# Substitutions at a nanobody–flavoredoxin interface

The nanobody covered a surface of flavoredoxin from Eubacteriales in which glycine-rich loops, strands and helical segments lay among several arginines and lysines. All structures and binding effects described here were computed, and none was tested experimentally.

Target sequence: MNQLDYTDKMDLVTRQLGNGGVFLNTGSLDAPNTMTIGWGSVGVYWGKPVFVVMVRYSRHSFKAINEMKNFTVSIPLHDMKKELGYCGTRTGREGNKFAACGLTAEAAQSVTAPIVGECELHYECKVIAKQSMEPTLVCPDILQRYYGDGDFHTYFYGEIVNCYEK

Starting nanobody: EVQLQASGGGLVQAGGSLRLSCAASRSLSDFNILGWYRQAPGKQRELVASIFVGDVTYYPDSVKGRFAISRDNAENTVYLQMNSLKPEDTAVYYCNTGFYDGYSFWGQGTQVTVSS

Predicted complex (target, then binder):
């Protein structure tokens, strides 16, 4: 395991978000959950390193993050497009995609949410803020393109408390 | 808002082939996931083929080796080539496009009937 500064691999995180996605992990090792996300950012907010993730109101991960106040982001640095695609597809087993996708849940070092053992790069985050989308403040083209069903995202601002490569 | 128009269904004898088409009203490159589903009478809708980012495909065992999903980005069209058809493949077939977070769009179905 190689400890990283949050800036060390930011370019890879952004590139992977835009090209196949990353795993957003919630829950606990005993009740793990994951979903694929393709939108987010790493930056600085309130003087802290922050990973911003977006989760729609209807998702199991939304409830999990609100209850647990932490999450992890696992980024593959090798080809995991099949697992990312499958975990991004709706299944009949909402809330536990580790088993369904053949992924291994492993304990995180600093938070209760698990990590994806097959991934190399991990961010462990504690929620320090959240923000609901205000539909009247969003560009009409974006609303039409991504929110036609009214299932808006909430932004979760996760302070990065651990960042490492395995 | 996306309109998806599926076509190409019909009646075919067992062992035969069909090619389904799904024309989209919006660029296919906007979506993370392209797929075909089917629903037989009295059964749950099931996934039969997907294309993910990087043109990675997925097929359940029931159709693997017999069905092939493809896309033509210039025509905004997703295809399902169905070979070696069996009576149990009889169903209404639906195309679907969407995003990793589960927001997706469904087309009208096209009936495929495979006679024994």
């Amino acid at each position: 395991m190689n400890q990283l500064d949050y800036t060390d691999k930011m370019d890879l995180v952004t590139r992977q978000l835009g090209n196949g996605g990353v795993f957003l992990n919630t829950g606990s090792l005993d009740a793990p959950n994951t979903m694929t996300i393709g939108w987010g950012s790493v930056g600085v907010y309130w003087g802290k390193p922050v990973f911003v993730v977006m989760v729609r109101y209807s998702r199991h991960s939304f409830k999990a993050i609100n209850e647990m106040k932490n999450f992890t982001v696992s980024i593959p640095l090798h080809d995991m497009k099949k697992e990312l695609g499958y975990c991004g597809t709706r299944t009949g087993r909402e809330g536990n995609k580790f088993a369904a996708c053949g992924l291994t849940a492993e304990a995180a070092q600093s938070v209760t949410a698990p990590i994806v053992g097959e991934c190399e790069l991990h961010y462990e985050c504690k929620v320090i803020a959240k923000q609901s989308m205000e539909p009247t403040l969003v560009c009409p083209d974006i609303l039409q393109r991504y929110y036609g069903d009214g299932d808006f995202h909430t932004y979760f601002y996760g302070e990065i408390v651990n960042c490492y490569e395995k | 808002e996306v309109q998806l128009q599926a076509s190409g269904g019909g009646l075919v004898q067992a062992g035969g082939s069909l090619r389904l088409s799904c024309a989209a009203s919006r660029s296919l490159s906007d979506f993370n996931i392209l797929g075909w589903y089917r629903q037989a009478p009295g059964k749950q809708r099931e996934l039969v083929a997907s294309i993910f980012v990087g043109d990675v495909t997925y097929y359940p065992d029931s159709v693997k080796g017999r069905f092939a999903i493809s896309r033509d980005n210039a025509e905004n069209t997703v295809y399902l080539q169905m070979n070696s058809l069996k009576p149990e493949d009889t169903a209404v077939y639906y195309c679907n496009t969407g995003f990793y977070d589960g927001y997706s769009f469904w087309g009208q179905g096209t009936q495929v009937t495979v006679s024994s």

Residues were numbered sequentially along each chain, without an antibody numbering scheme. Each mutant was compared with the parent sequence, the best design at that point. Substitutions came in pairs, so their individual effects could only be inferred.

## CDR3 and the flanking loops

The F99M/Y100L mutant was predicted to destabilize the complex greatly. In the parent sequence, Phe99 rested against target Tyr146, while Tyr100 contacted target Gly20 and Thr36 and hydrogen-bonded to the Gly20 backbone. The mutant could not be placed reliably, perhaps because its aliphatic side chains supplied neither flat rings nor a hydroxyl.

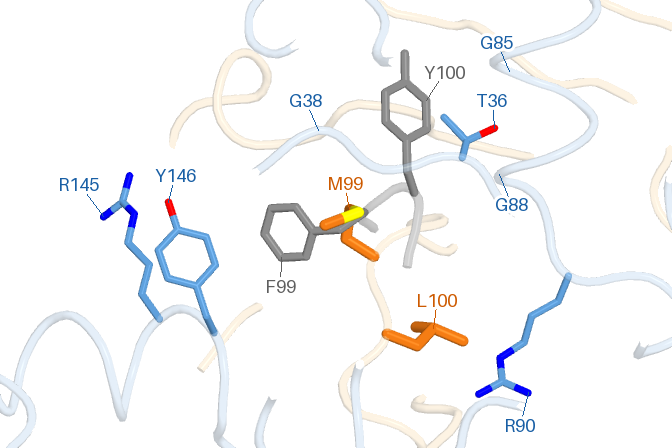
F99M and Y100L are overlaid on the parent pose near target Thr36 and Tyr146, with old side chains gray, new ones orange and target residues blue. Each close-up shows one of several predicted models, with close polar atoms joined by dashes; the description keeps to bonds found in a majority of the models.

R26K with G102D also gave a large predicted destabilization. Binder Arg26 in CDR1 had hydrogen-bonded to the backbone of target Arg145, and the binder's Gly102 backbone to target Arg90. No dependable arrangement emerged, although aspartate might have seemed suited to such basic surroundings.

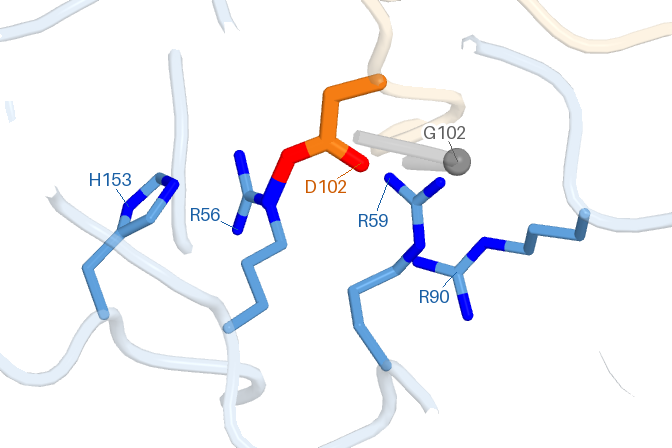
G102D is shown among target Arg56, Arg59, Arg90 and His153.

L28I with S104E was predicted to stabilize the complex, and both entered the parent sequence. Binder position 28 made no persistent target contact before or after. Ser104 had also lacked a partner, but Glu104 formed salt bridges with target Arg90 and Arg93, making charge complementarity the likelier explanation. Binder Leu47 also gained contact with target Thr91, and binder Tyr103 with target Arg145 and Gly148.

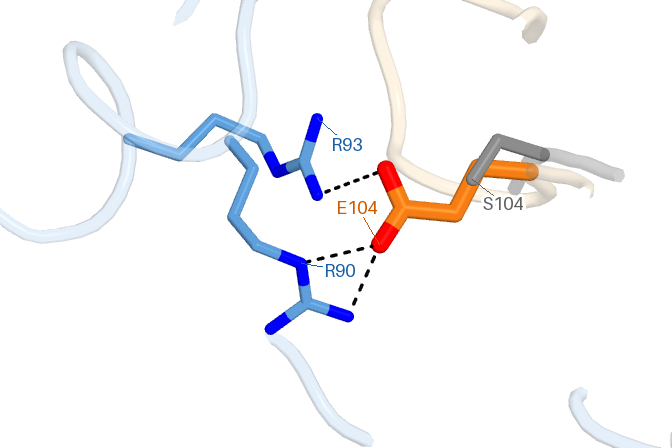
S104E is shown beside target Arg90 and Arg93.

Predicted stability fell sharply with F52L and D101H. Binder Phe52 in CDR2 had covered target Lys82, Gly85, Tyr86 and Thr89. Binder Asp101 had formed a salt bridge with target Arg56 and hydrogen bonds with target His153 and, through its own backbone, Arg59. Losing a broad ring and a negative charge may explain why the mutant's placement was uncertain.

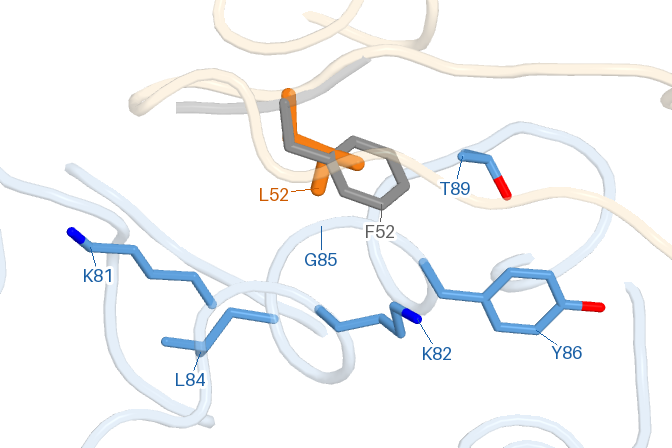
F52L is overlaid on the parent pose near target Lys82, Gly85 and Tyr86.

## The target surface around Gly20 and Gly148

D30Y with Y100T was predicted to be strongly destabilizing. Binder Tyr30 touched target Arg145 but could not reproduce the aspartate's salt bridge. The short Thr100 contacted target Thr36 and Gly88 without reaching the Gly20 backbone. Binder Phe52 also exchanged its contacts with target Lys82, Tyr86 and Thr89 for Gly20 and Lys81.

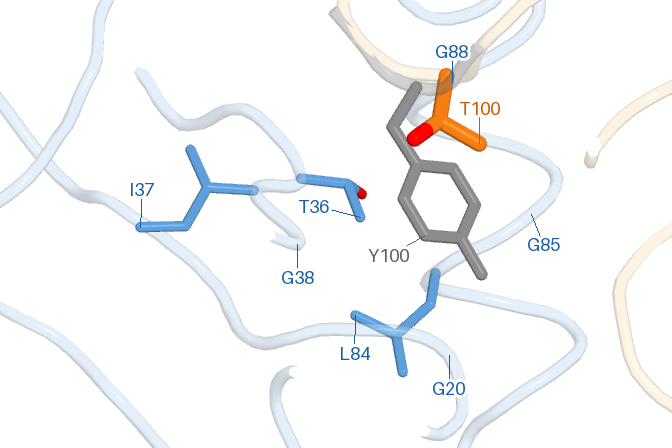
Y100T is shown with target Gly20, Thr36 and Gly88.

Combining Y100F and E104G greatly destabilized the modelled complex and left its geometry unresolved. Phenylalanine preserved the ring but lacked the hydroxyl that presumably bonded to target Gly20, while glycine removed the charge paired with target Arg90 and Arg93.

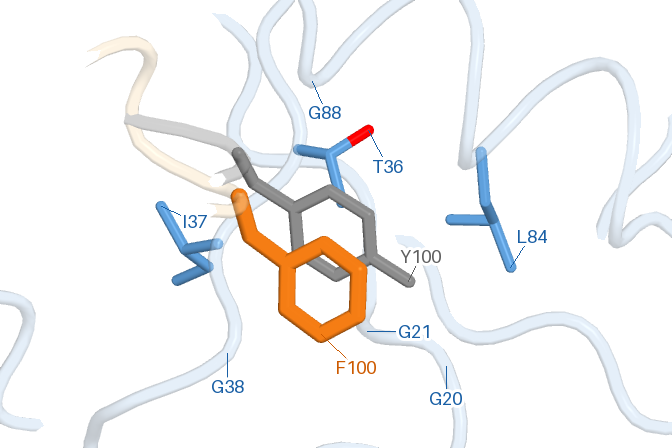
Y100F is shown near target Gly20, Thr36 and Gly38.

For Y100L with G102I, the prediction was again severe destabilization, without a trustworthy binding mode. Binder Gly102 had only grazed target Arg59 and Arg93. A branched residue there may have restricted the loop, compounding the loss of the tyrosine.

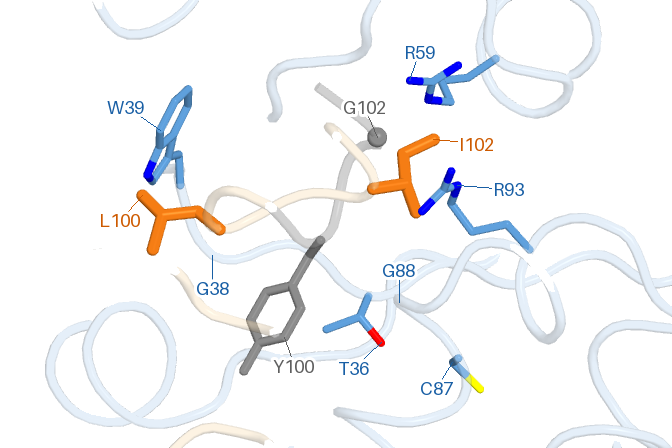
Y100L and G102I are overlaid on the parent pose near target Thr36, Arg59 and Arg93.

The T57D/Y103F mutant was predicted to destabilize the complex, though less severely. Binder position 57 stayed at the margin of target Lys82. Phe103 still lay against target Arg145, Tyr146 and Asp149 but lost the tyrosine's hydrogen bond to the Gly148 backbone. The bond between binder Tyr100 and target Gly20 also disappeared, suggesting that ring packing could not replace these polar anchors.

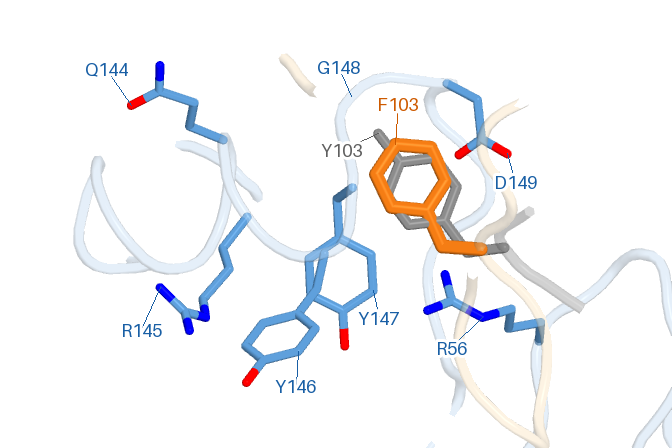
Y103F is shown with target Arg145, Tyr146, Gly148 and Asp149.

Y103P and E104A together caused a large loss of predicted stability. Binder Pro103 touched only target Arg56, abandoning the surface around Gly148, and Ala104 offered nothing to target Arg90 or Arg93. Binder framework residues Tyr37 and Leu47 lost contacts with target Arg90 and Thr91, respectively. New backbone hydrogen bonds from binder Asp101 and Gly102 apparently did not compensate.

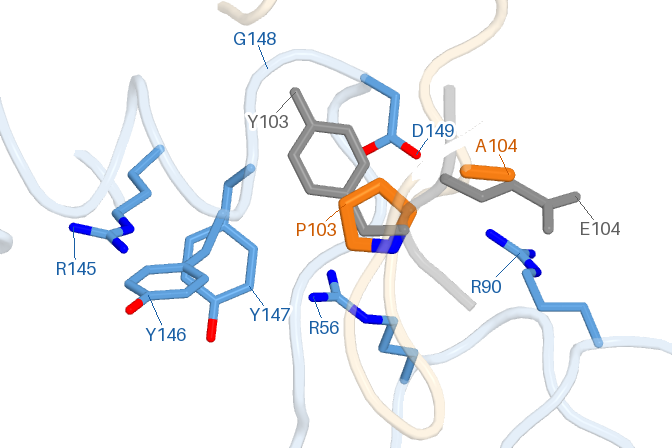
Y103P and E104A are shown near target Arg56, Arg90 and Tyr146.

V53T with Y100H was predicted to destabilize the complex markedly, and the nanobody adopted a different pose. Both original residues had contacted target Gly20. Binder Thr53 now hydrogen-bonded to target Arg90, while His100 lay against target Arg59 and Arg90 and bonded through its backbone to Arg56. The new contacts thus came at the expense of the original ones.

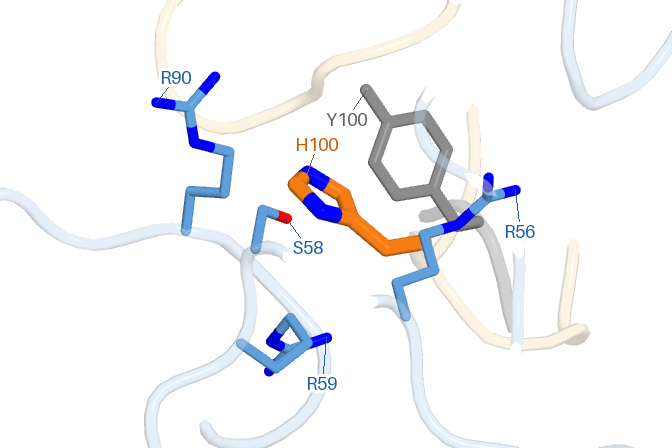
Y100H is shown near target Arg56, Arg59 and Arg90, with the parent laid onto the mutant pose.

The Y103I/E104G pair was strongly destabilizing in the model, which gave no reliable orientation. Isoleucine could not supply the side-chain hydrogen bond to target Gly148, nor glycine the salt bridges to target Arg90 and Arg93, so adjacent anchors were probably lost together.

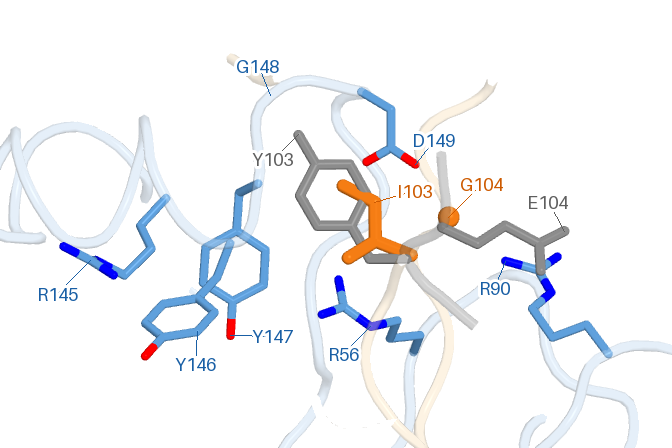
Y103I and E104G are shown with target Arg90, Tyr146 and Gly148.

## Aromatic and charged contacts across the CDRs

F52I with F99T greatly reduced predicted stability. The binder's phenylalanines had rested on separate target patches, around Tyr86 and Tyr146. Smaller, β-branched side chains may have covered these poorly, although the mutant structure was too uncertain to show this.

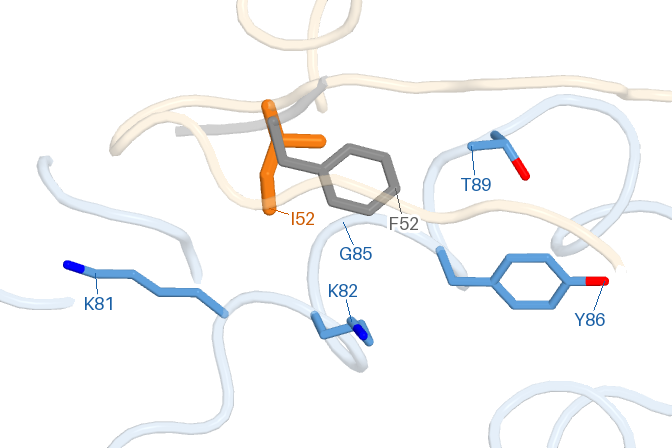
F52I is overlaid on the parent pose beside target Lys82, Tyr86 and Thr89.

A large destabilization was likewise predicted for Y100H with E104T, and no clear binding mode emerged. Although both replacements were polar, histidine lacked tyrosine's reach toward target Gly20, and threonine lacked a charge to complement target Arg90 and Arg93.

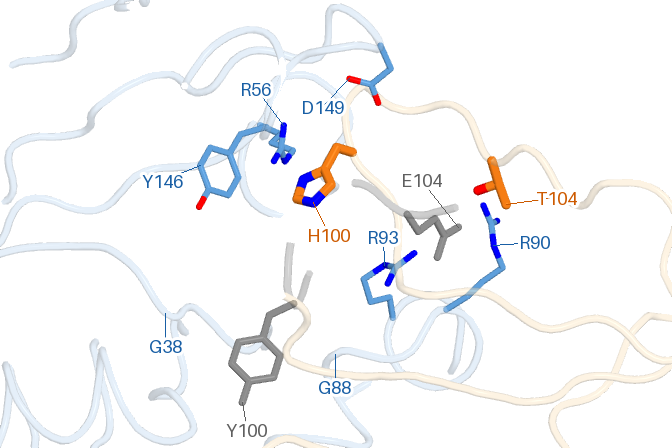
Y100H and E104T are overlaid on the parent pose near target Gly38, Arg90 and Arg93.

D101E with Y103E was predicted to destabilize the complex severely, leaving the nanobody's position in doubt. Added negative charge was therefore not sufficient on this basic surface. The longer Glu101 may have fitted poorly against target Arg56 and His153, while Glu103 removed the ring that had met target Tyr146.

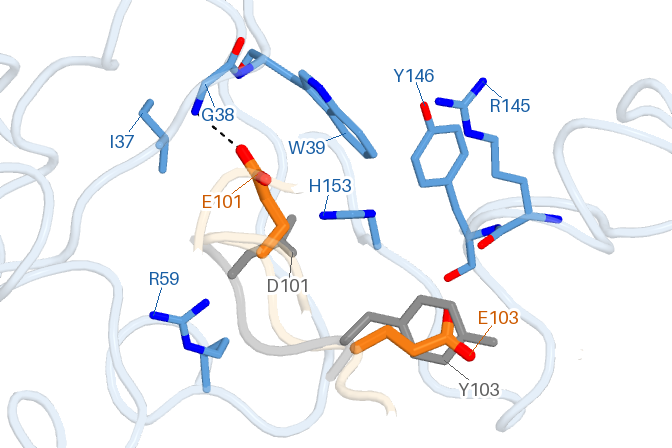
D101E and Y103E are shown near target Arg59, Tyr146 and His153.

The V53F/Y100F mutant showed a steep fall in computed stability. Binder Phe53 kept contact with target Gly20 and added Lys81, whereas Phe100 retained only target Thr36 and lost the Gly20 hydrogen bond. This again suggested a role for the hydroxyl, although the bulkier residue 53 may have contributed.

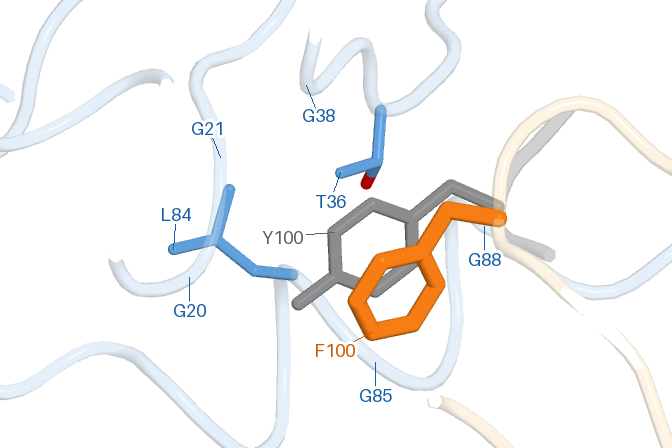
Y100F is shown among target Gly20, Thr36 and Gly38.

D30E with Y58W was predicted to stabilize the complex, and both were carried into the parent sequence. Binder Glu30 preserved the salt bridge with target Arg145. Tyr58 had contacted only target Tyr86, whereas Trp58 also reached target Lys82, plausibly because the larger indole covered more of the helix.

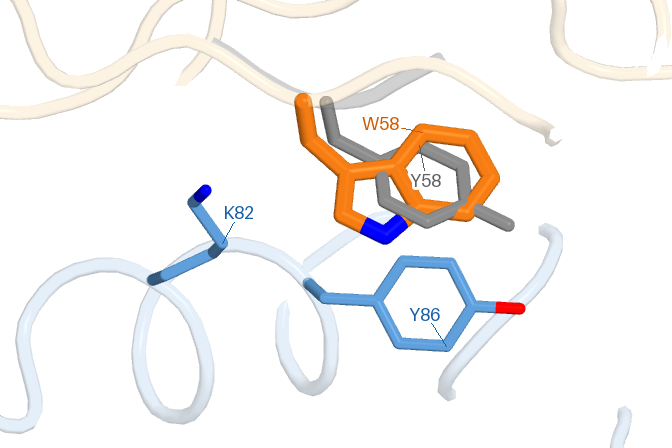
Y58W is shown beside target Lys82 and Tyr86.

Y100L with Y103L greatly destabilized the predicted complex and changed its pose. Binder Leu100 lay among target Arg56, Arg59 and Arg90, while Leu103 moved to target Gly20. The tyrosines' hydrogen bonds to target Gly20 and Gly148 were gone, suggesting that hydrophobic bulk alone could not hold CDR3 in register.

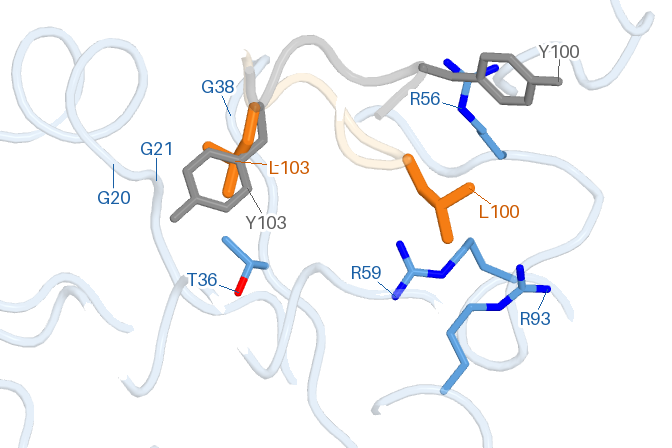
Y100L and Y103L are shown near target Gly20, Arg56 and Arg59, with the parent laid onto the mutant pose.

## The complete interface

The best design carried L28I, D30E, Y58W and S104E. Its interface was modelled with confidence, and its complex was predicted to be far more stable than the starting one.

Final nanobody: EVQLQASGGGLVQAGGSLRLSCAASRSISEFNILGWYRQAPGKQRELVASIFVGDVTWYPDSVKGRFAISRDNAENTVYLQMNSLKPEDTAVYYCNTGFYDGYEFWGQGTQVTVSS

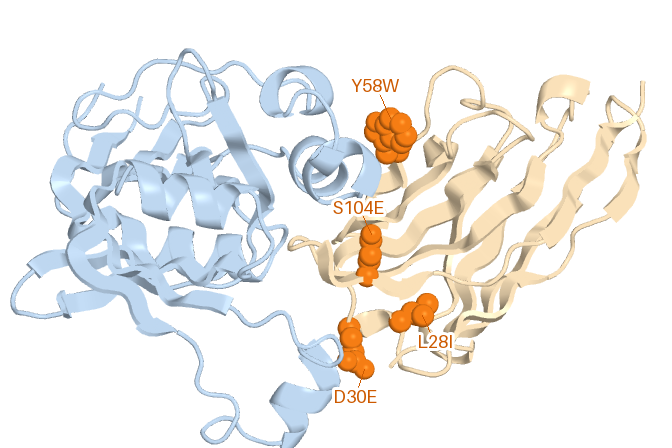
The final complex is shown with the target pale blue, the binder pale orange and the substituted side chains as orange spheres.

The predictions favored a CDR3 with tyrosines at 100 and 103, combining ring packing with hydrogen bonds to the target backbone at Gly20 and Gly148. They also favored acids placed against particular target arginines: binder Asp101 at Arg56, Glu104 at Arg90 and Arg93, and Glu30 at Arg145. Binder Phe52 and Trp58 provided broad aromatic cover around target Lys82 and Tyr86, while binder Phe99 met target Tyr146. Within the limits of paired substitutions, the models argued against shrinking these rings, removing either CDR3 tyrosine hydroxyl, neutralizing the acids or adding a side chain at binder Gly102.